# A nanobody against the AbiEi antitoxin N-terminal domain-containing protein of Halomonas

The nanobody covered a mostly helical surface of the target, where a hydrophobic patch around a tryptophan was bordered by charged side chains, short loops and the start of the chain. The target was the transcriptional regulator AbiEi antitoxin N-terminal domain-containing protein from Halomonas, possibly just one domain of it.

Target sequence: MQVSIPERAVLEWIAVTPNKLLFSSELVDAFGGLNTLRPRRLQVLLEGCRSVRTKRAFLVLARHAGHAWYGRLEPRRLDLGKGKRQLCQGGKLDREYHVTVPEEFLHAD

Starting nanobody: QVQLQESGGGLVQAGSSLRLACAATGSSFSIIVFGWYRQAPGKQRGMVAIITASYRTDYADSVKGRFTISRDNAKNTVYLQMNSLKPEDTATYYCHAVLLLSGAKSAQPGFYWGQGTQVTVSS

Predicted complex (target, then binder):
């Protein structure tokens, strides 16, 4: 059994979680407990991540959780791809990361 | 430390059934999400079925109606009942768990994979 560092493990978790469950209370609550992730490590992993879906989903969840390390990330350095993507049915388009998410996860004004 | 152990794999003929089990062992945890994933040679690992602590489920389209995921929280065990098996179901099946460790500290999640169990379905 391989155990990834927490920063890699959370990205892998998002990568293997279907859209239907991505914003479930269990995932959101678990994500809320990730207050000790290391932003420089996260930044390196995000820069090397090839999945636009994984990166956009992670950033929306991180922004919503409001962890201190989120503010230290540099999303503008990431390849976030082009175009809109849908992460849920019936949601609204997030203007920052261009993904359709449940309304409670939208960027606050 | 938490360990995941899969069991129940094997070689069967098409049309047969198998039941996989994955038990989580260790101290002081609760499991938020269990999942079964599979990987055939030369392919990427893909989701088969997921079940949450509130019993919400999702399945890959290729297994809907044939496979059923369930969990026994008292035993920290997830099951995959696989009916009407087809040769294309042949793969290594991996258990995955997201869990909360230790009740005395912050509820940080842990992420664990099992070592896998082989399922081979002959035509």
């Amino acid at each position: 059994m391989q155990v990834s560092i927490p920063e890699r493990a959370v990205l892998e978790w998002i990568a293997v979680t279907p859209n239907k469950l991505l914003f479930s209370s269990e995932l959101v609550d678990a994500f809320g407990g990730l207050n000790t992730l290391r932003p420089r490590r996260l930044q390196v992993l995000l820069e090397g991540c090839r999945s636009v879906r994984t990166k956009r989903a992670f950033l929306v969840l991180a922004r919503h959780a409001g962890h201190a390390w989120y503010g230290r990330l540099e999303p503008r350095r990431l390849d976030l791809g082009k175009g809109k993507r849908q992460l849920c049915q019936g949601g609204k388009l997030d203007r920052e990361y261009h993904v359709t998410v449940p309304e409670e996860f939208l960027h606050a004004d | 430390q938490v360990q995941l152990q899969e069991s129940g794999g094997g070689l069967v003929q098409a049309g047969s059934s198998l039941r996989l089990a994955c038990a989580a062992t260790g101290s002081s945890f609760s499991i938020i999400v269990f999942g079964w994933y599979r990987q055939a040679p030369g392919k990427q690992r893909g989701m088969v079925a997921i079940i949450t602590a509130s019993y919400r489920t999702d399945y890959a389209d290729s297994v809907k109606g044939r496979f059923t995921i369930s969990r026994d929280n008292a035993k920290n065990t997830v099951y995959l009942q696989m009916n009407s098996l087809k040769p294309e179901d042949t793969a290594t099946y991996y258990c995955h768990a997201v869990l909360l460790l230790s009740g005395a500290k912050s509820a940080q999640p842990g992420f664990y994979w099992g070592q896998g169990t082989q399922v081979t379905v002959s035509s």

Nothing here was made or tested: structures and binding outcomes alike were computed. Numbering runs sequentially along each chain, without an antibody scheme. Target residues are always labelled as such, and all others belong to the binder. Each variant was built on the best design so far, called the reference.

## CDR1 and the contacts across the helices

S30I changed a CDR1 serine that had no lasting contact with the target. Under this variant, interaction was predicted to be disfavoured, and the starting design remained the reference. No reliable pose emerged, so contacts could not explain the loss.

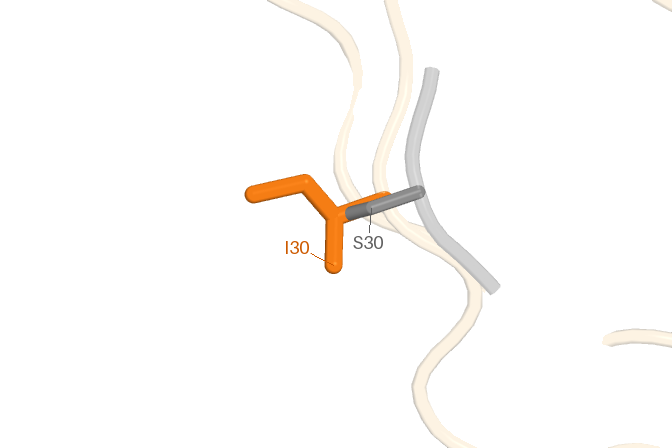
S30I, with no target residue near enough to draw; close-ups show the old side chain in gray, the new one in orange and target residues in blue. The close-ups each come from a single predicted structure, whose polar contacts are dashed; the discussion ignores those that don't recur across predictions.

T52H+Q108L replaced two polar side chains. In CDR2, T52 had rested on target L21 and hydrogen-bonded to target E26, while Q108 in CDR3 had hydrogen-bonded to target T36. Against the reference, the variant ranked lower for predicted binding and was dropped. Its placement was uncertain. Leucine lacks glutamine's hydrogen-bonding group and histidine is bulkier than threonine, so either edit could have been responsible.

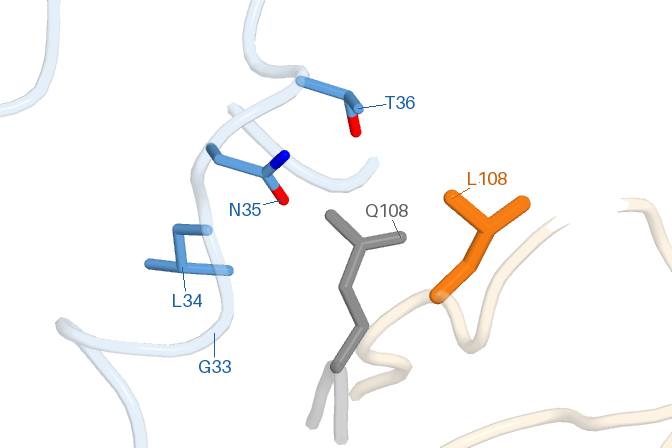
Q108L beside target G33, L34, N35 and T36.

I32G+F111M altered a CDR1 residue lying against target E26 and a CDR3 ring covering target A9, V10 and W13. The predicted outcome was a looser binder, and neither edit was kept. G32 only grazed target E26, and M111 lay against target E12. Y37 lost its hold on target V16, although contacts appeared elsewhere, including a salt bridge from D58 to target K20. Lost hydrophobic packing may have outweighed those gains.

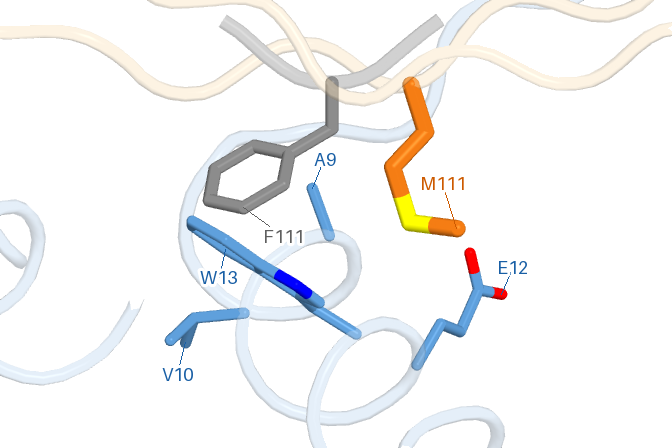
F111M with target A9, V10, E12 and W13.

P109D replaced a CDR3 proline seated on target A30 and L34. Interaction was predicted to be strongly disfavoured, so proline stayed. The variant had no dependable pose. A charge is costly to bury against nonpolar residues, and removing proline may also have loosened the loop.

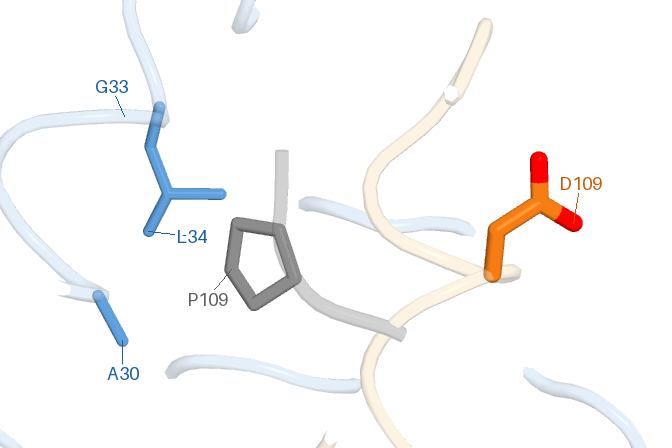
P109D, laid onto the earlier design's pose, with target A30, G33 and L34.

V98Y enlarged a CDR3 side chain that touched target W13. The variant ranked about level with the reference for predicted binding, and valine was retained. Y98 kept that contact and reached target L27, as did I32 and V33. There seemed to be room for a ring, but the extra packing brought no clear benefit.

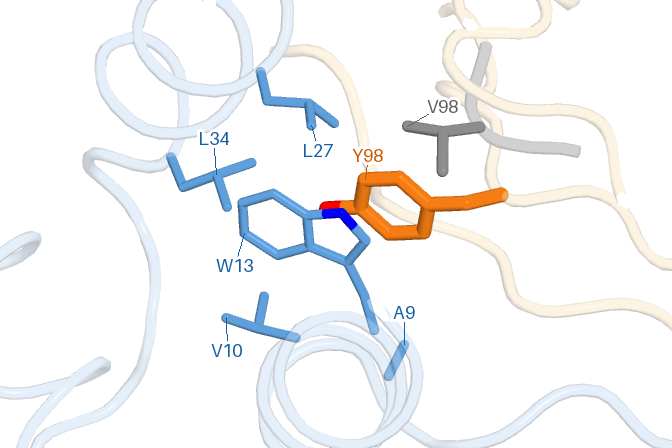
V98Y among target A9, V10, W13, L27 and L34.

## The end of CDR3 and the rim of the interface

S54R+F111I+Y112V edited CDR2 and CDR3 together. S54 had hydrogen-bonded to target E26 through backbone and side chain, F111 had covered target A9, V10 and W13, and Y112 had leaned on target M1. The predicted outcome was a tighter binder, which became the reference.

R54 kept the backbone bond and lay along target E26. I111 touched target A9 and E12, and its backbone now hydrogen-bonded to target S4, while V112 met target Q2. D58 gained a salt bridge to target K20, though I32, Y37 and T52 each lost a contact. Smaller CDR3 side chains may have let the two backbones approach, but no single edit could be credited.

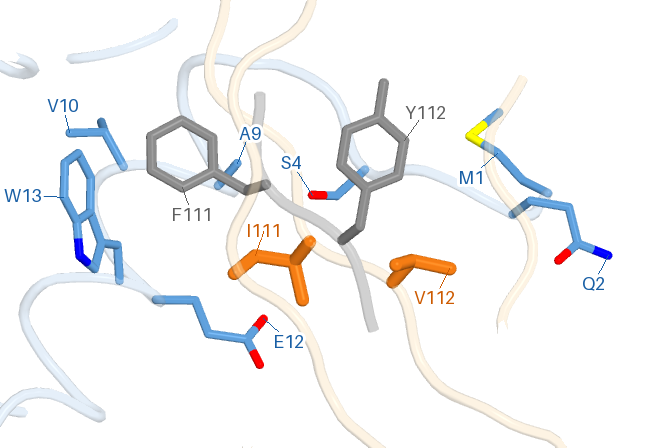
F111I+Y112V with target M1, Q2, S4, A9, V10, E12 and W13.

I111S put a small polar residue where isoleucine had touched target A9 and E12 and paired with the backbone of target S4. Under this variant, interaction was predicted to be favoured, and the edit was carried forward. S111 preserved the bonds to target S4 and the contact with target A9, and added a hydrogen bond to target E12. A hydroxyl probably suited the neighbouring carboxylate better than a hydrocarbon did.

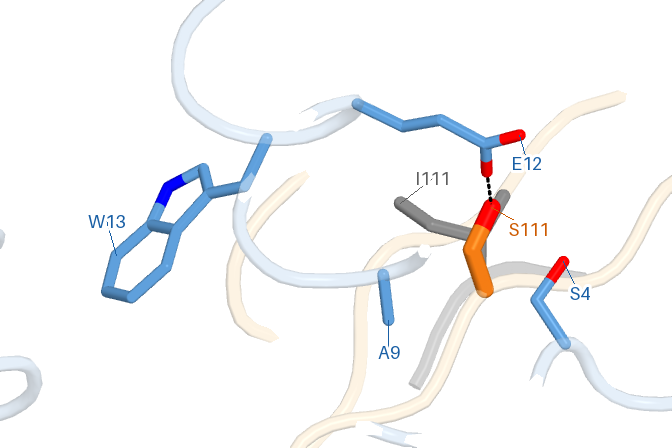
I111S with target S4, A9, E12 and W13.

R54S restored the original CDR2 serine. In the current reference, arginine lay along target E26, bonded to it through the backbone, and also hydrogen-bonded to target S25. The variant ranked lower for predicted binding, so R54 stayed. S54 made only a hydrogen bond to target E26, suggesting that arginine's longer reach was useful in this setting.

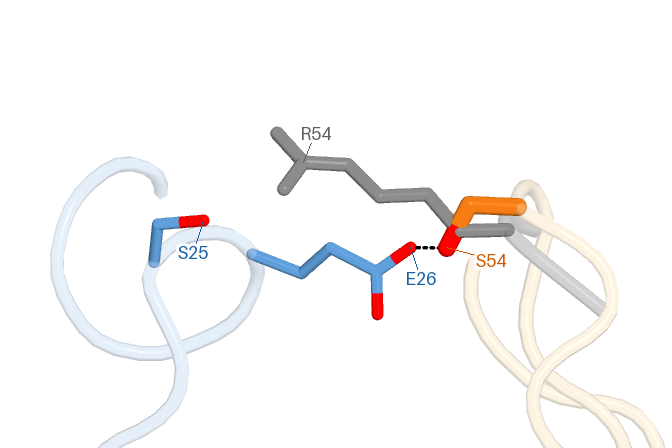
R54S beside target S25 and E26.

S30I was tried on this newer reference, where S30 still had no persistent target contact. The predicted outcome was tighter binding, and the variant became the reference. I30 also stayed clear of the target. Elsewhere, V33 met target L27, I50 met target T17, and Y37 regained its hydrogen bond to the backbone of target V16, while R54 let go of target S25 and R56 eased off target L21. The effect was presumably indirect, and it depended on the background, since the same edit had set the starting design back.

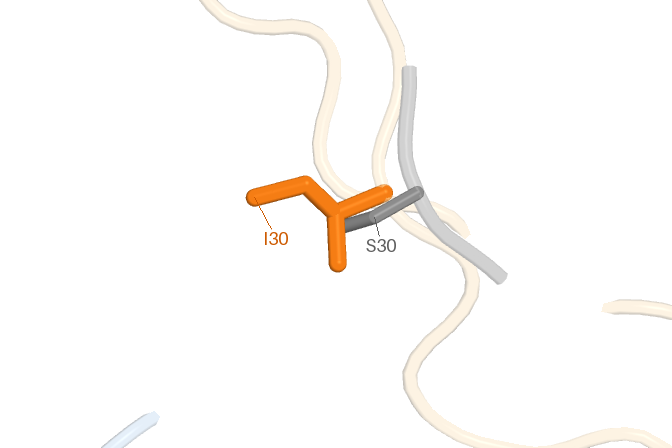
S30I, with no target residue close enough to be shown.

## CDR2 and the surface around target L21 and E26

I50M+T52K+L100V changed two CDR2 residues and one in CDR3. I50 had sat against target T17, P18 and L21. T52 had hydrogen-bonded to target E26 and touched target L27, and L100 had only brushed target A30 and L34. Interaction was predicted to be strongly disfavoured, and the reference stood.

M50 scarcely reached its former partners, and V100 had no stable contact. K52 lay against target E26 without forming a salt bridge, and the backbones of A53 and R54 lost their bonds to that glutamate. The longer side chains may have unseated CDR2, though their effects were not separated.

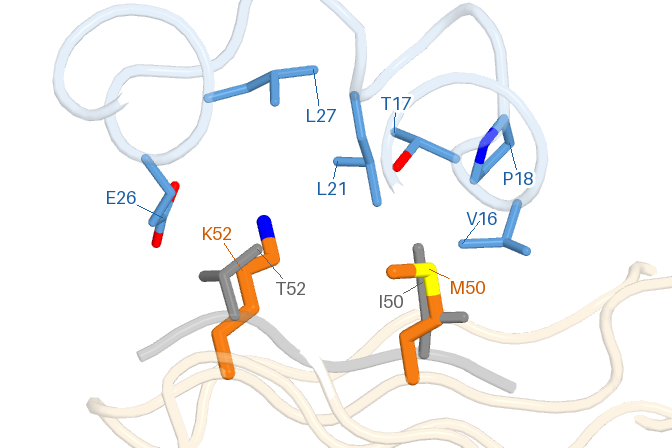
I50M+T52K with target V16, T17, P18, L21, E26 and L27.

A53F+R56Y+L101Q altered side chains that were only lightly engaged. In CDR2, A53 had bonded to target E26 through its backbone, and R56 had skimmed target L21, S24 and E26. In CDR3, L101 had just reached target V3. Compared with the reference, the variant ranked lower for predicted binding and was set aside. F53 kept the backbone bond, Y56 settled on target L21, and Q101 found no partner. V33, Y37 and I50 lost the contacts gained with S30I, so the added rings may have shifted the wider fit.

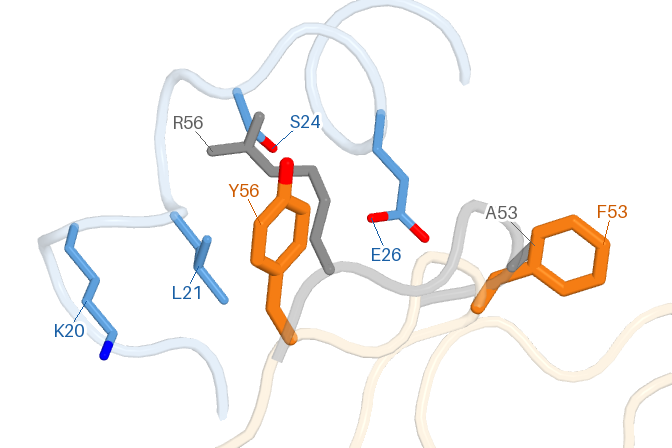
A53F+R56Y with target K20, L21, S24 and E26.

T52L+R54S replaced the threonine that hydrogen-bonded to target E26 and touched target L27, along with the arginine lying against the same glutamate. The predicted outcome was a tighter binder, and both edits entered the reference. L52 nestled against target L21, E26 and L27, while S54 bonded to target E26 through both backbone and side chain. I32 also reached target L27, and R56 returned to target L21.

Because R54S alone had been unfavourable earlier, leucine was the likelier source of the gain, although the background had since changed. It may have filled the space between the target's leucines while serine supplied the hydroxyl lost with threonine.

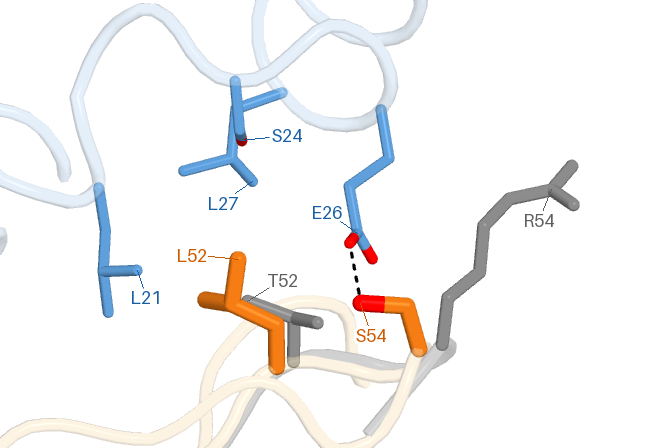
T52L+R54S with target L21, S24, E26 and L27.

## CDR3 along the target's loops

S106T+S111P changed two CDR3 serines. S106 had hydrogen-bonded to target N35 and T36. S111 had touched target A9 and bonded to target S4 and E12. Interaction under this variant was predicted to be strongly disfavoured, and both serines were kept. No trustworthy pose was obtained. Proline has neither a backbone NH nor a hydroxyl, which made it a plausible cause, but S106T could also have contributed.

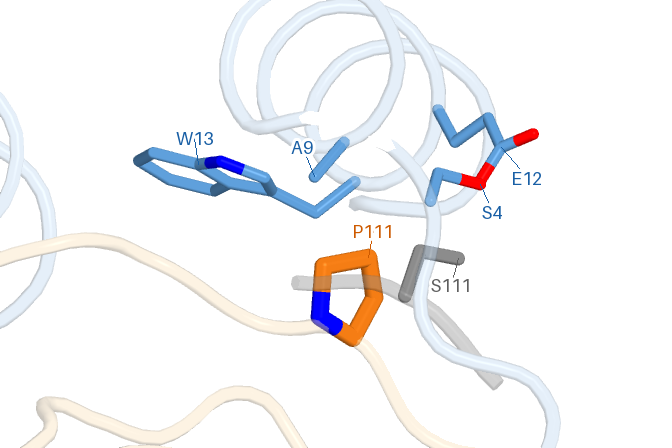
S111P with target S4, A9, E12 and W13.

## The patch around target W13 and L27

I32R introduced a charge where the CDR1 isoleucine rested on target W13 and L27. The variant ranked far below the reference for predicted binding and was discarded. R32 still touched target W13, but positions 32, 33 and 52 all lost target L27, and L99 lost target V3. The long, charged side chain probably disrupted a shared hydrophobic cluster.

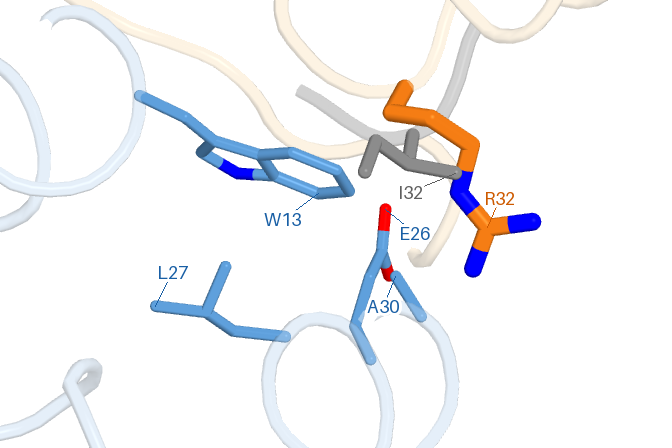
I32R with target W13, E26, L27 and A30.

I32L changed only the branching of that same side chain over target W13 and L27. The predicted outcome was a binder on par with the reference, so isoleucine remained. L32 touched target W13 and A30, and Q108 lost its hydrogen bond to target T36. The site appeared to tolerate another aliphatic residue of the same size.

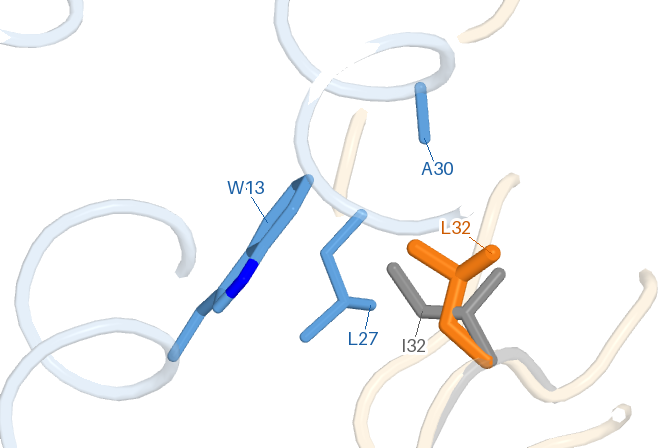
I32L with target W13, L27 and A30.

L52Y placed an aromatic ring where the CDR2 leucine met target L21, E26 and L27. Interaction was predicted to be strongly disfavoured, and leucine was retained. Y52 touched only target E26. I32 and V33 came away from target L27, and A53 lost its backbone bond to target E26. Although V2 gained a contact with target V3, the ring was probably too large for CDR1 and CDR2 to stay seated.

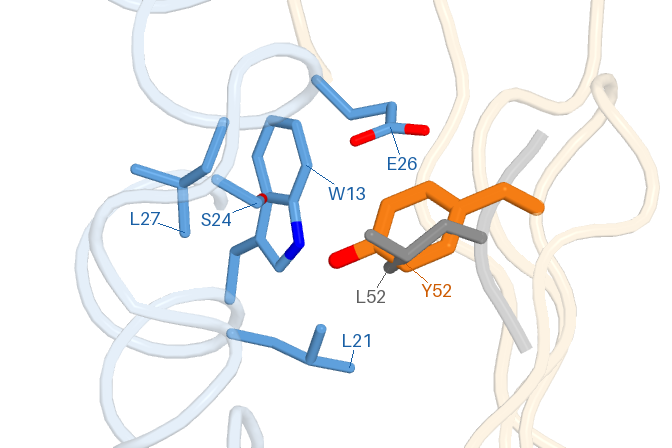
L52Y with target W13, L21, S24, E26 and L27.

## The whole interface

The best design was the reference established by T52L+R54S. It differed from the start by S30I+T52L+F111S+Y112V, with position 54 back at serine. It ranked far above the starting design for predicted binding, and its interface was modelled with confidence.

Final nanobody: QVQLQESGGGLVQAGSSLRLACAATGSSFIIIVFGWYRQAPGKQRGMVAIILASYRTDYADSVKGRFTISRDNAKNTVYLQMNSLKPEDTATYYCHAVLLLSGAKSAQPGSVWGQGTQVTVSS

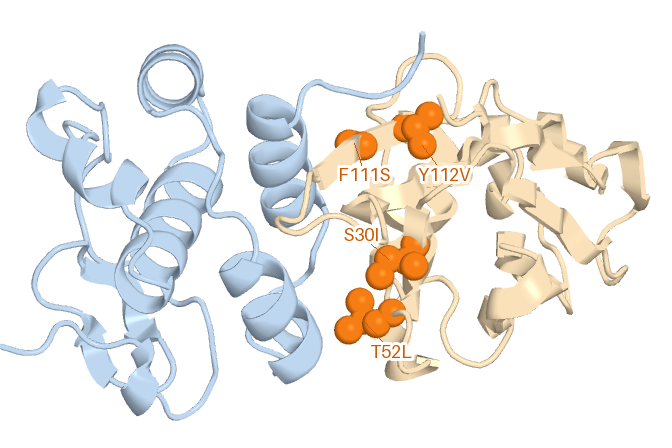
The final complex, with the target in pale blue, the binder in pale orange and the side chains that differ from the start as orange spheres.

The predictions favoured medium-sized aliphatic side chains over target W13, L21 and L27: leucine at 52 and isoleucine or leucine at 32, supported by V33 and V98. They also favoured a CDR2 whose backbone at 53 and 54 bonded to target E26. Arginine did better than serine at 54 beside T52, while serine served well beside L52. Nearby, I50 rested on target P18, Y37 met target V16, and D58 paired with target K20.

In CDR3, the preferred arrangement had proline at 109 and serine at 111, with the serine's backbone paired to target S4 and its hydroxyl bonded to target E12. V112 lay against the start of the target chain, and polar S106 and Q108 engaged the loop around target T36.

The predictions argued against arginine at 32, aspartate at 109 and tyrosine at 52. Histidine or lysine at 52 and proline at 111 were also suspect, though they appeared only alongside other edits. Isoleucine at 30 helped only after other positions had changed, so its predicted benefit may not transfer to another design.